Designing a nanobody against a Cyclobacterium thioredoxin family protein

The surface this nanobody covers on its target, a thioredoxin family protein from Cyclobacterium, consists of a strand, parts of the neighbouring helices and loops, and a hydrophobic stretch at the N-terminus. None of these binders was made or assayed; all structures and outcomes are predictions.

Target sequence: MEIMEPLTLKKYLNENPAVLIYFFGEGCGVCQVLYPKIKKLITDEFPKIDLLKLDAGHHLKLAAQLRMLSVPGILLFMEGKEVFRSNGLVSITDIQAQIARPYGFLYGE

Starting nanobody: EVQLVESGGGLVQAGGSLRLSCVASGITNGKLLAAWYRQPPGNERDWVATIPNRSPLYADSVKGRFTVSRDNAKNTLYLQMNSLEPEDTATYYCWDMTDGIWGQGTLVTVSS

The predicted pose of the binder on its target:
């Protein structure tokens, strides 16, 4: 059984205004380097986003339903809808820019 | 680093109540995003409840009997279990969704 079942995640996304999902995988060195930077970014600049870290190898059904093709995978959901995704290595600056605009619309600025 | 410690398990008669605690340390963002799971003897680990930012989510088997809550100042997740049944017998685990960390579990035994 997957730890986070697709139905459980769907309920989570519908009940929370902003959720960022970080998919990682076994043997993904890029994932290990990138995740601490993502966690720091969310903590410092976007604290209203719920950050979820999921192992893609232990979430095969969920990854398939989300069409997550490779790791690291980053999906941002707002008000239950996907507003941004990224696969592979991207700069923290690019990720920050992609989050900042929809975050500002949702939480006012 | 995030660490989780569950407590509050024990032996209780059917119809009774228990409150489980999951205390987190090493949390850097000021809130615990977590869920309760349970593993009955000889079975797989099953989802029980999740506390997101807003409304809690529950498995159908525990709705109306179990309540989750969170104290962000103490980095603690609670599971209030009422009207316990023998089928609720399991090791209960807390899972931190932000770093993927499990606690060691606390055993709940419900006797008939």
């Amino acid at each position: 059984m997957e730890i986070m079942e697709p139905l459980t995640l769907k309920k989570y996304l519908n009940e929370n205004p902003a959720v960022l999902i970080y998919f990682f995988g076994e043997g993904c060195g890029v994932c290990q380097v990138l995740y601490p930077k993502i966690k720091k970014l969310i903590t410092d600049e976007f604290p209203k986003i719920d950050l979820l870290k999921l192992d893609a190898g232990h979430h095969l059904k969920l990854a398939a339903q989300l069409r997550m093709l490779s790791v690291p995978g980053i999906l941002l959901f707002m008000e239950g809808k996907e507003v941004f995704r990224s696969n592979g290595l991207v700069s923290i600056t690019d990720i920050q820019a992609q989050i900042a605009r929809p975050y500002g619309f949702l939480y006012g600025e | 680093e995030v660490q989780l410690v569950e407590s509050g398990g024990g032996l209780v008669q059917a119809g009774g109540s228990l409150r489980l605690s999951c205390v987190a340390s090493g949390i850097t963002n000021g809130k615990l995003l977590a869920a309760w799971y349970r593993q009955p003897p000889g079975n797989e680990r099953d989802w029980v409840a999740t506390i997101p930012n807003r409304s809690p989510l529950y498995a159908d088997s525990v709705k109306g009997r179990f309540t989750v809550s969170r104290d962000n100042a103490k980095n603690t997740l609670y599971l209030q279990m009422n009207s316990l049944e023998p089928e609720d017998t399991a090791t209960y685990y807390c899972w931190d969704m932000t770093d993927g960390i499990w606690g060691q579990g606390t055993l709940v035994t419900v006797s008939s």

Numbering runs sequentially along each chain, not by an antibody scheme. Target residues are marked as such, and all others belong to the binder. Initially, CDR3 lies along the target strand, CDR2 meets the helix carrying target Tyr12, CDR1 reaches target Thr43 and Asp50, and the framework covers target Ile3 and Thr8. Each variant is made from the incumbent, the best design so far, and its replacements carry forward only if it takes over.

1. Pro52 to Tyr in CDR2 comes with Thr98 to Val in CDR3. The proline rests on target Tyr12 and Asn16, and the threonine hydrogen-bonds to target Tyr35 and Leu51. Is predicted binding stronger, weaker or unchanged? Much weaker. No reliable pose emerges. Tyrosine may be too bulky, and valine lacks the hydroxyl that bonded to the target backbone, but their effects cannot be separated.

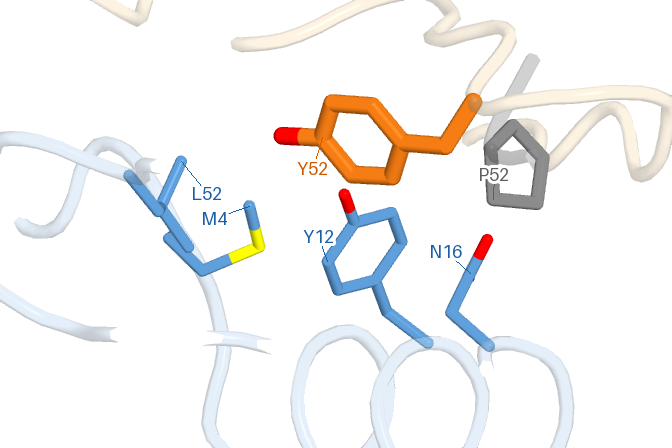
Pro52 to Tyr, with the old side chain gray, the new one orange, and target Met4, Tyr12, Asn16 and Leu52 blue. Dashes in these pictures mark polar contacts in a single prediction; some don't hold up in repeat predictions, and the text doesn't count them.

2. Asp99 in CDR3 forms a salt bridge with target Lys39. Does Asp99 to Glu improve binding? Yes, predicted binding goes up, and this becomes the incumbent. The bridge persists, while CDR2 gains hydrogen bonds to target Glu15 and Asn16. The longer acid may reach the lysine while letting the other loops settle better.

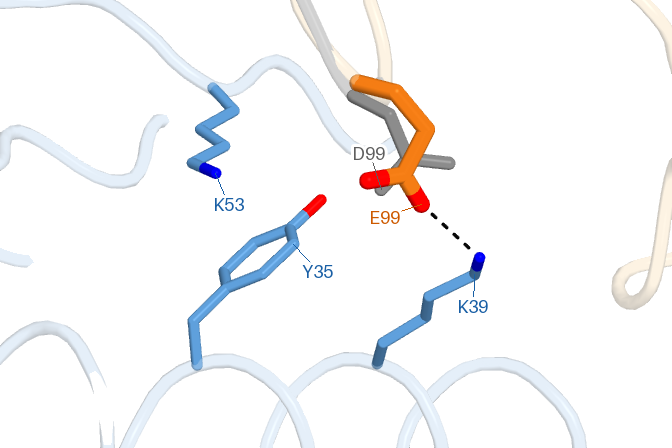
Asp99 to Glu beside target Tyr35, Lys39 and Lys53.

3. Leu57 in CDR2 lies against target Lys11, Tyr12 and Glu15. Would one expect Leu57 to Val to bind less well than the incumbent? Yes, far weaker binding is expected. Valine loses target Tyr12, probably because it is too short, and Lys31 loses its salt bridge to target Asp50.

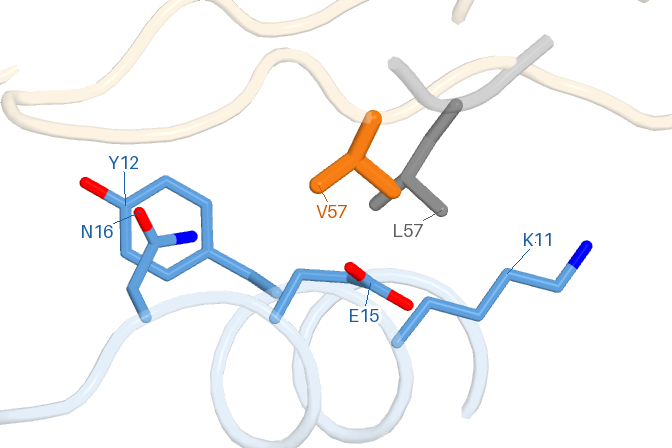
Leu57 to Val with target Lys11, Tyr12, Glu15 and Asn16.

4. Ser55 to Asp alters a CDR2 residue whose backbone bonds to target Glu15, and Met97 to Phe alters a CDR3 residue touching target Tyr12. Does modelled binding rise, fall or hold? It falls steeply. Asp55 puts negative charge near target Glu15, while Phe97 trades target Tyr12 for target Ile3, Met4 and Leu52. Repulsion, repacking or both could be responsible.

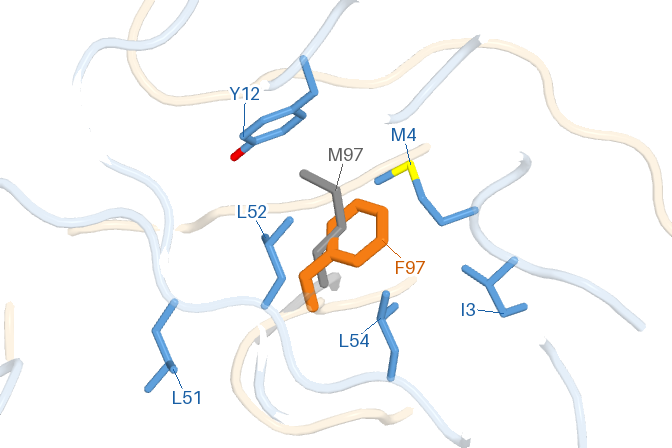
Met97 to Phe among target Ile3, Met4, Tyr12 and Leu52.

5. Glu99 pairs with target Lys39. Does Glu99 to Gly make a better binder? No, it is predicted to bind far worse. Glycine only grazes target Lys53, and CDR2 loses contacts with target Glu15. The missing salt bridge is the likely cause, perhaps compounded by a floppier loop.

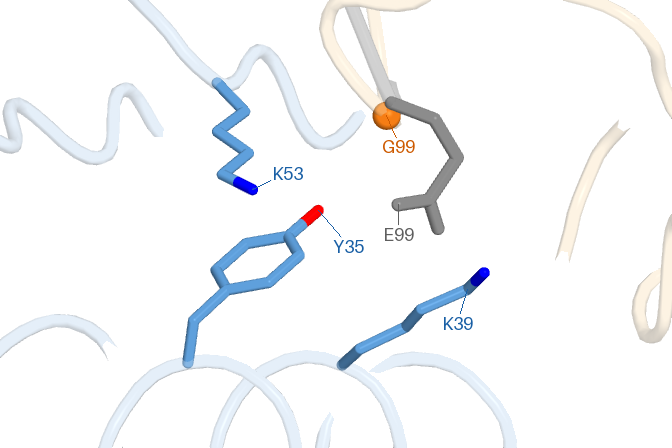
Glu99 to Gly near target Tyr35, Lys39 and Lys53.

6. Asn53 to Gln and Arg54 to Lys change neighbours in CDR2. The asparagine contacts target Asn16 and Pro17, and the arginine contacts target Glu15 and Glu79. Should weaker binding be anticipated? No, better binding is predicted, and both replacements enter the incumbent. Gln53 hydrogen-bonds to target Asp50 and the backbone of target Pro47 and Ile49, while Lys54 takes over target Asn16 and Pro17. Glutamine's reach may outweigh the loss of Lys31's salt bridge, though neither replacement is tested alone.

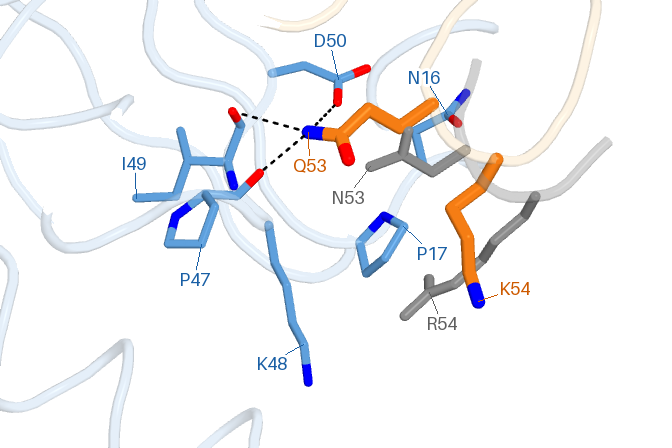
Asn53 to Gln and Arg54 to Lys near target Asn16, Pro17, Pro47 and Asp50, with the old binder laid onto the new pose.

7. Leu57 to His puts a polar ring where leucine meets target Lys11, Tyr12 and Glu15. Is this a stronger binder, a weaker one or neither? A much weaker one, by prediction. Histidine gains a hydrogen bond to target Glu15 but, like valine, loses target Tyr12, suggesting that the hydrophobic contact matters more.

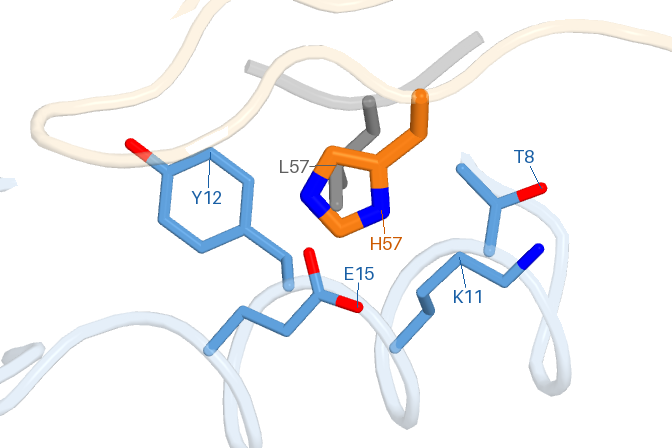
Leu57 to His with target Thr8, Lys11, Tyr12 and Glu15.

8. Asn29 in CDR1 touches target Thr43, and Ser55 hydrogen-bonds to target Glu15 and Asn16. Do Asn29 to Ala and Ser55 to Pro help? No, computed binding is far worse. The binder cannot be placed with confidence. Proline lacks both a hydroxyl and a backbone NH and may distort CDR2, although the alanine could contribute.

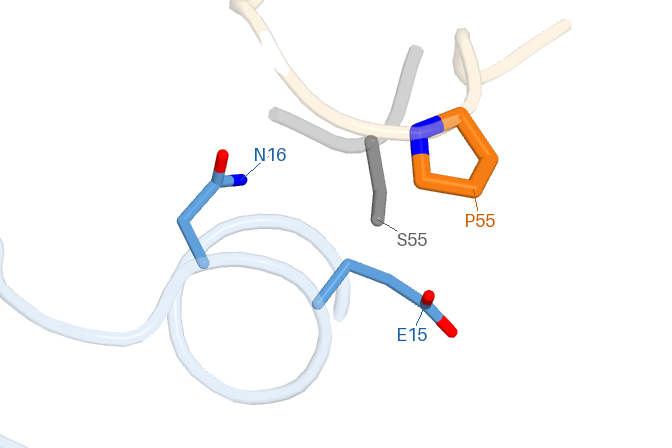
Ser55 to Pro beside target Glu15 and Asn16.

9. Thr50 to Trp enlarges a CDR2 residue resting on target Tyr12, and Glu99 to Arg reverses the charge facing target Lys39. Would one anticipate a loss of binding? Yes, a large loss is predicted. There is no dependable pose to inspect, but crowding by tryptophan and repulsion between positive charges are both plausible.

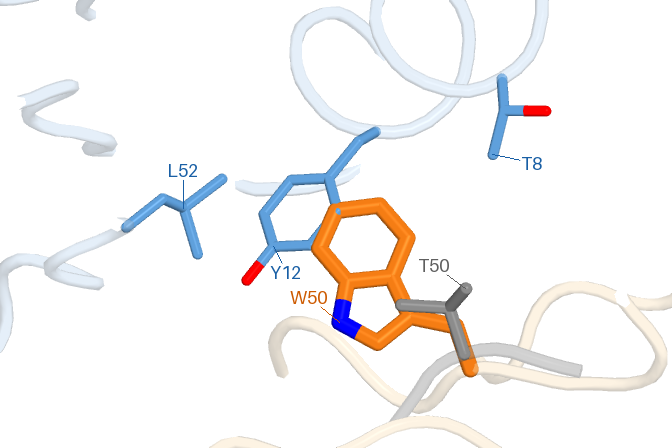
Thr50 to Trp near target Thr8, Tyr12 and Leu52, with the variant laid onto the earlier pose.

10. Thr28 to Ile, at a CDR1 position that brushes target Lys39, accompanies Leu57 to His, at the contact with target Lys11, Tyr12 and Glu15. Stronger, weaker or the same? Far weaker in the prediction. Ile28 stays peripheral, His57 again misses target Tyr12, and Ser55 loses its hydrogen bonds. Given variant 7, histidine probably suffices to explain this.

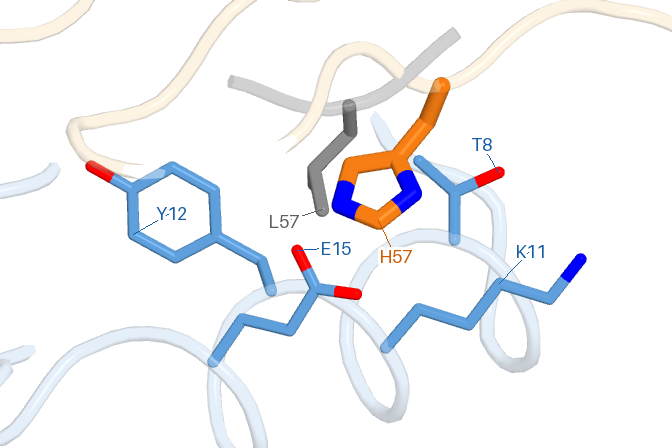
Leu57 to His facing target Thr8, Lys11, Tyr12 and Glu15.

11. Gln53 bonds to target Pro47, Ile49 and Asp50, Thr98 bonds to target Tyr35 and Leu51, and Gly100 in CDR3 has no lasting contact. Do Gln53 to Asn, Thr98 to Arg and Gly100 to Asp improve binding? No, predicted binding drops sharply. The pose shifts: Asn53 moves to target Glu15, Arg98 pairs with target Asp50, and Asp100 bonds to the backbone of target Asp55. These gains apparently cannot repay the displacement of Leu33, Trp47 and Thr50 from their partners.

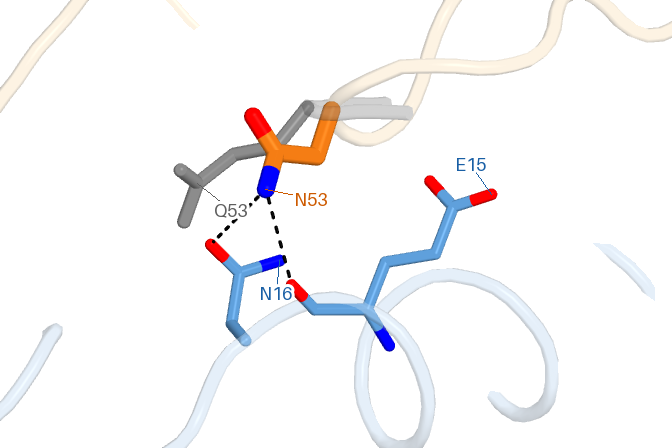
Gln53 to Asn near target Glu15 and Asn16, with the old binder laid onto the new pose.

12. Asn29 to His and Lys31 to Glu alter CDR1, where the asparagine touches target Thr43 and the lysine now only skims target Pro47. Should this variant bind less well? Yes, much weaker binding is expected. No trustworthy pose is found. Glu31 might be repelled by target Asp50, the lysine's earlier partner, but histidine's part is unknown.

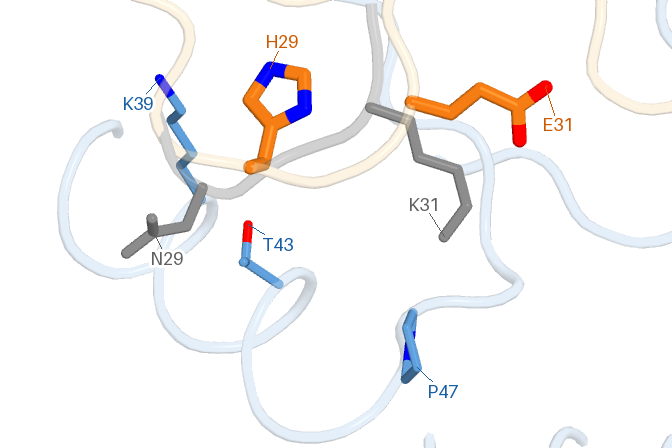
Asn29 to His and Lys31 to Glu with target Lys39, Thr43 and Pro47.

13. Glu99 to Arg now comes alone, at the salt bridge to target Lys39. Does predicted binding strengthen, weaken or stay level? It weakens greatly. The complex again has no convincing arrangement, probably because like charges now meet. This replacement could thus account for variant 9, leaving the effect of Trp50 unresolved.

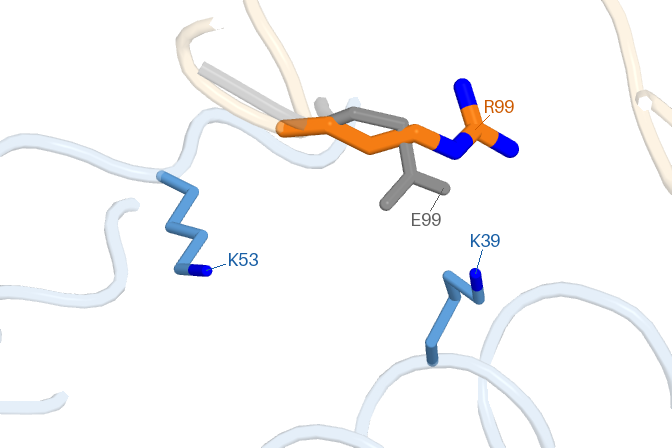
Glu99 to Arg near target Lys39 and Lys53, with the variant laid onto the earlier pose.

14. Thr98 bonds to target Tyr35 and Leu51, next to the bridge from Glu99 to target Lys39. Do Thr98 to Asn and Glu99 to Ile tighten binding? No, it is modelled as far worse. The pose is uncertain. Isoleucine cannot form a salt bridge, which fits the other results at 99, and asparagine may also fit poorly against the strand.

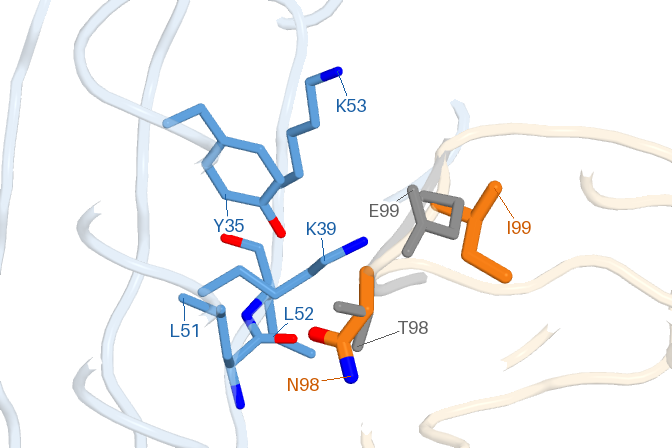
Thr98 to Asn and Glu99 to Ile with target Tyr35, Lys39 and Leu51.

15. Leu33 to Asn, Tyr58 to Trp and Trp95 to Tyr span all the CDRs. Leu33 leans on target Asp50, Tyr58 grazes target Lys11, and Trp95 covers target Ile3, Met4 and Leu54. Would one expect weaker binding? Yes, far weaker binding is predicted. Asn33 bonds to target Tyr12 and Leu51, Trp58 makes no stable contact, and Tyr95 keeps only target Ile3. Gln53 also leaves the target loop around Lys48. Burying a polar group at 33 may be costly, but no single cause is isolated.

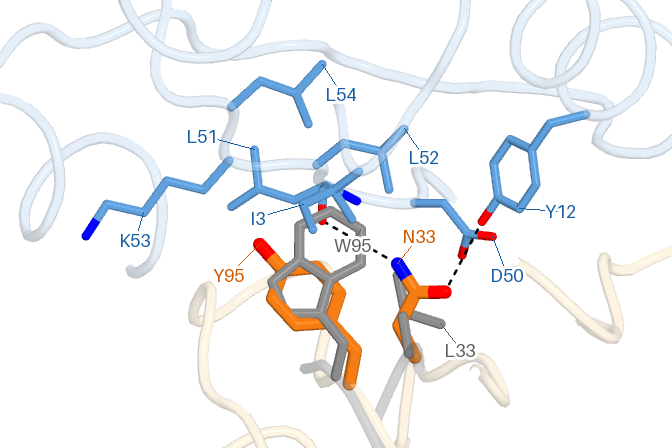
Leu33 to Asn and Trp95 to Tyr among target Ile3, Tyr12, Asp50, Leu51 and Leu54.

16. Gly30 to Ser adds a side chain at a CDR1 position with no persistent target contact. Is binding stronger, weaker or unchanged? About unchanged in the prediction, so the incumbent stays. Serine just brushes target Thr43, presumably too lightly to matter.

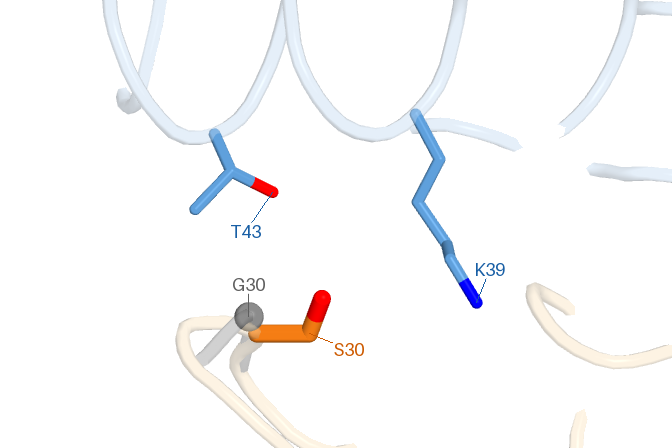
Gly30 to Ser beside target Lys39 and Thr43.

17. Lys31 skims target Pro47, Leu57 sits on the helix around target Tyr12, and Trp95 covers target Ile3, Met4 and Leu54. Do Lys31 to Tyr, Leu57 to Met and Trp95 to Tyr improve matters? No, predicted binding stays about the same, and none is kept. Tyr31 has no steady partner and Tyr95 retains only target Ile3, though new framework contacts with target Met1 may compensate. Unlike valine and histidine, Met57 still reaches target Tyr12, which may explain its apparent tolerance.

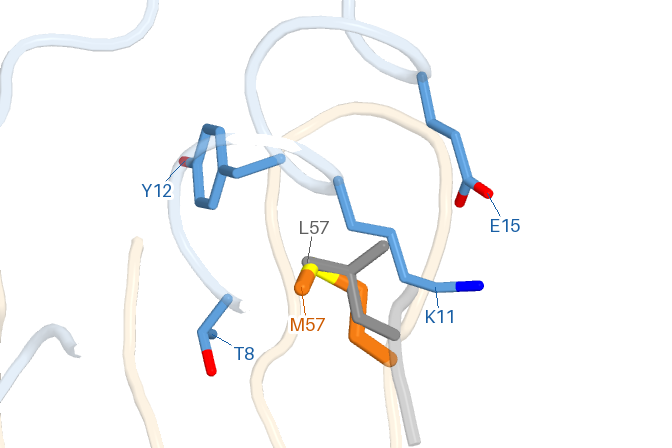
Leu57 to Met with target Thr8, Lys11, Tyr12 and Glu15.

18. Asn29 to Ser, Pro52 to Ala and Ser55 to Thr arrive together. Asn29 touches target Thr43, Pro52 rests on target Tyr12 and Asn16, and Ser55 bonds to target Glu15 and Asn16. Should binding be expected to weaken? No, it is predicted to improve, and this becomes the incumbent. Ser29 and Ala52 make only glancing contacts, and Thr55 bonds through its backbone to target Glu15. Lys31 regains its bridge to target Asp50 and takes over Gln53's bonds to target Pro47 and Ile49. The changed residues' own contacts do not explain the gain; they may let the loops settle differently.

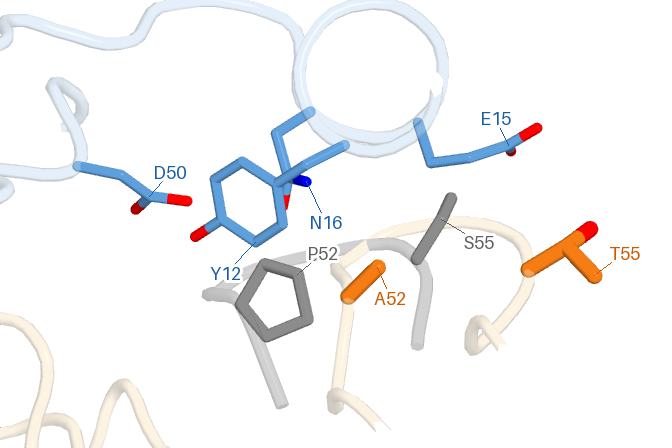
Pro52 to Ala and Ser55 to Thr near target Tyr12, Glu15, Asn16 and Asp50.

19. Leu33 to Asp changes the CDR1 residue lying against target Asp50. Is the result a stronger binder, a weaker one or an equal? A far weaker one, as computed. No credible pose remains, probably because a carboxylate now faces another where a nonpolar side chain once fitted.

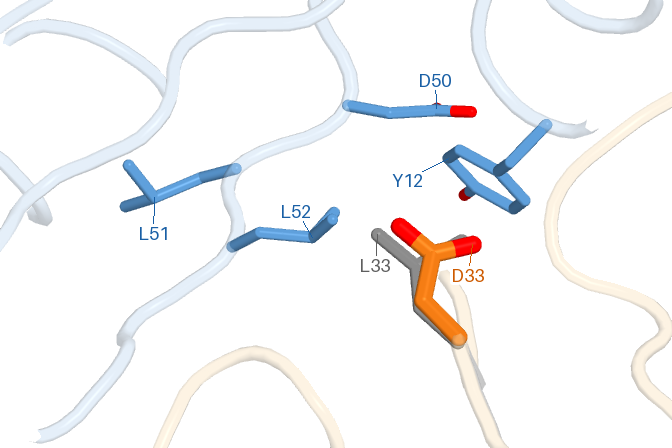
Leu33 to Asp near target Tyr12, Asp50, Leu51 and Leu52, with the variant laid onto the earlier pose.

The best design is variant 18, predicted to bind far better than the start. It carries Asn29 to Ser, Pro52 to Ala, Asn53 to Gln, Arg54 to Lys, Ser55 to Thr and Asp99 to Glu.

Final nanobody: EVQLVESGGGLVQAGGSLRLSCVASGITSGKLLAAWYRQPPGNERDWVATIAQKTPLYADSVKGRFTVSRDNAKNTLYLQMNSLEPEDTATYYCWDMTEGIWGQGTLVTVSS

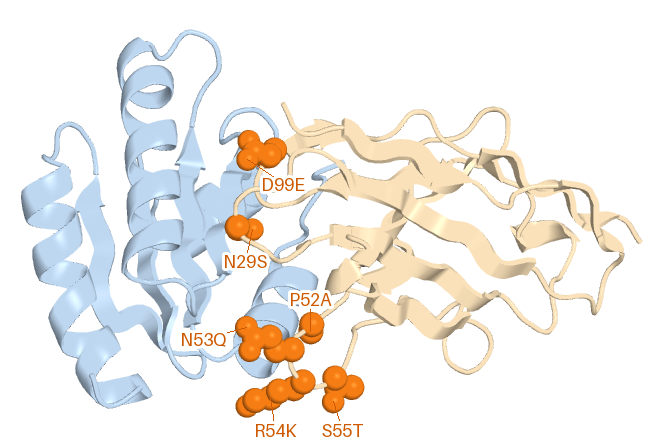
The whole final complex, with the target pale blue, the binder pale orange and side chains that differ from the start as orange spheres.

Against this target, the predictions most clearly favor an acid at binder position 99, preferably glutamate, facing target Lys39, and a nonpolar side chain at 57 long enough to reach target Tyr12. Around target Asp50 they favor leucine at 33 and, on less direct evidence, long hydrogen-bond donors such as Lys31 and Gln53. Small, neutral residues at 52 and 55 appear to suit the helix end near target Glu15, though they are tested only in combination.

The rest of the modelled interface relies on retained residues. Met97 and Thr98 hydrogen-bond along the target strand, Thr50 and Met97 meet target Tyr12, Trp47 rests on target Thr8, and the aromatic Tyr37, Trp95 and Trp102 cover target Ile3. The predictions disfavor removing or reversing the charge at 99, valine or histidine at 57, and aspartate at 33. More tentatively, they argue against acids at 31 or 55, proline at 55, a bulky ring at 52, and replacing Thr98.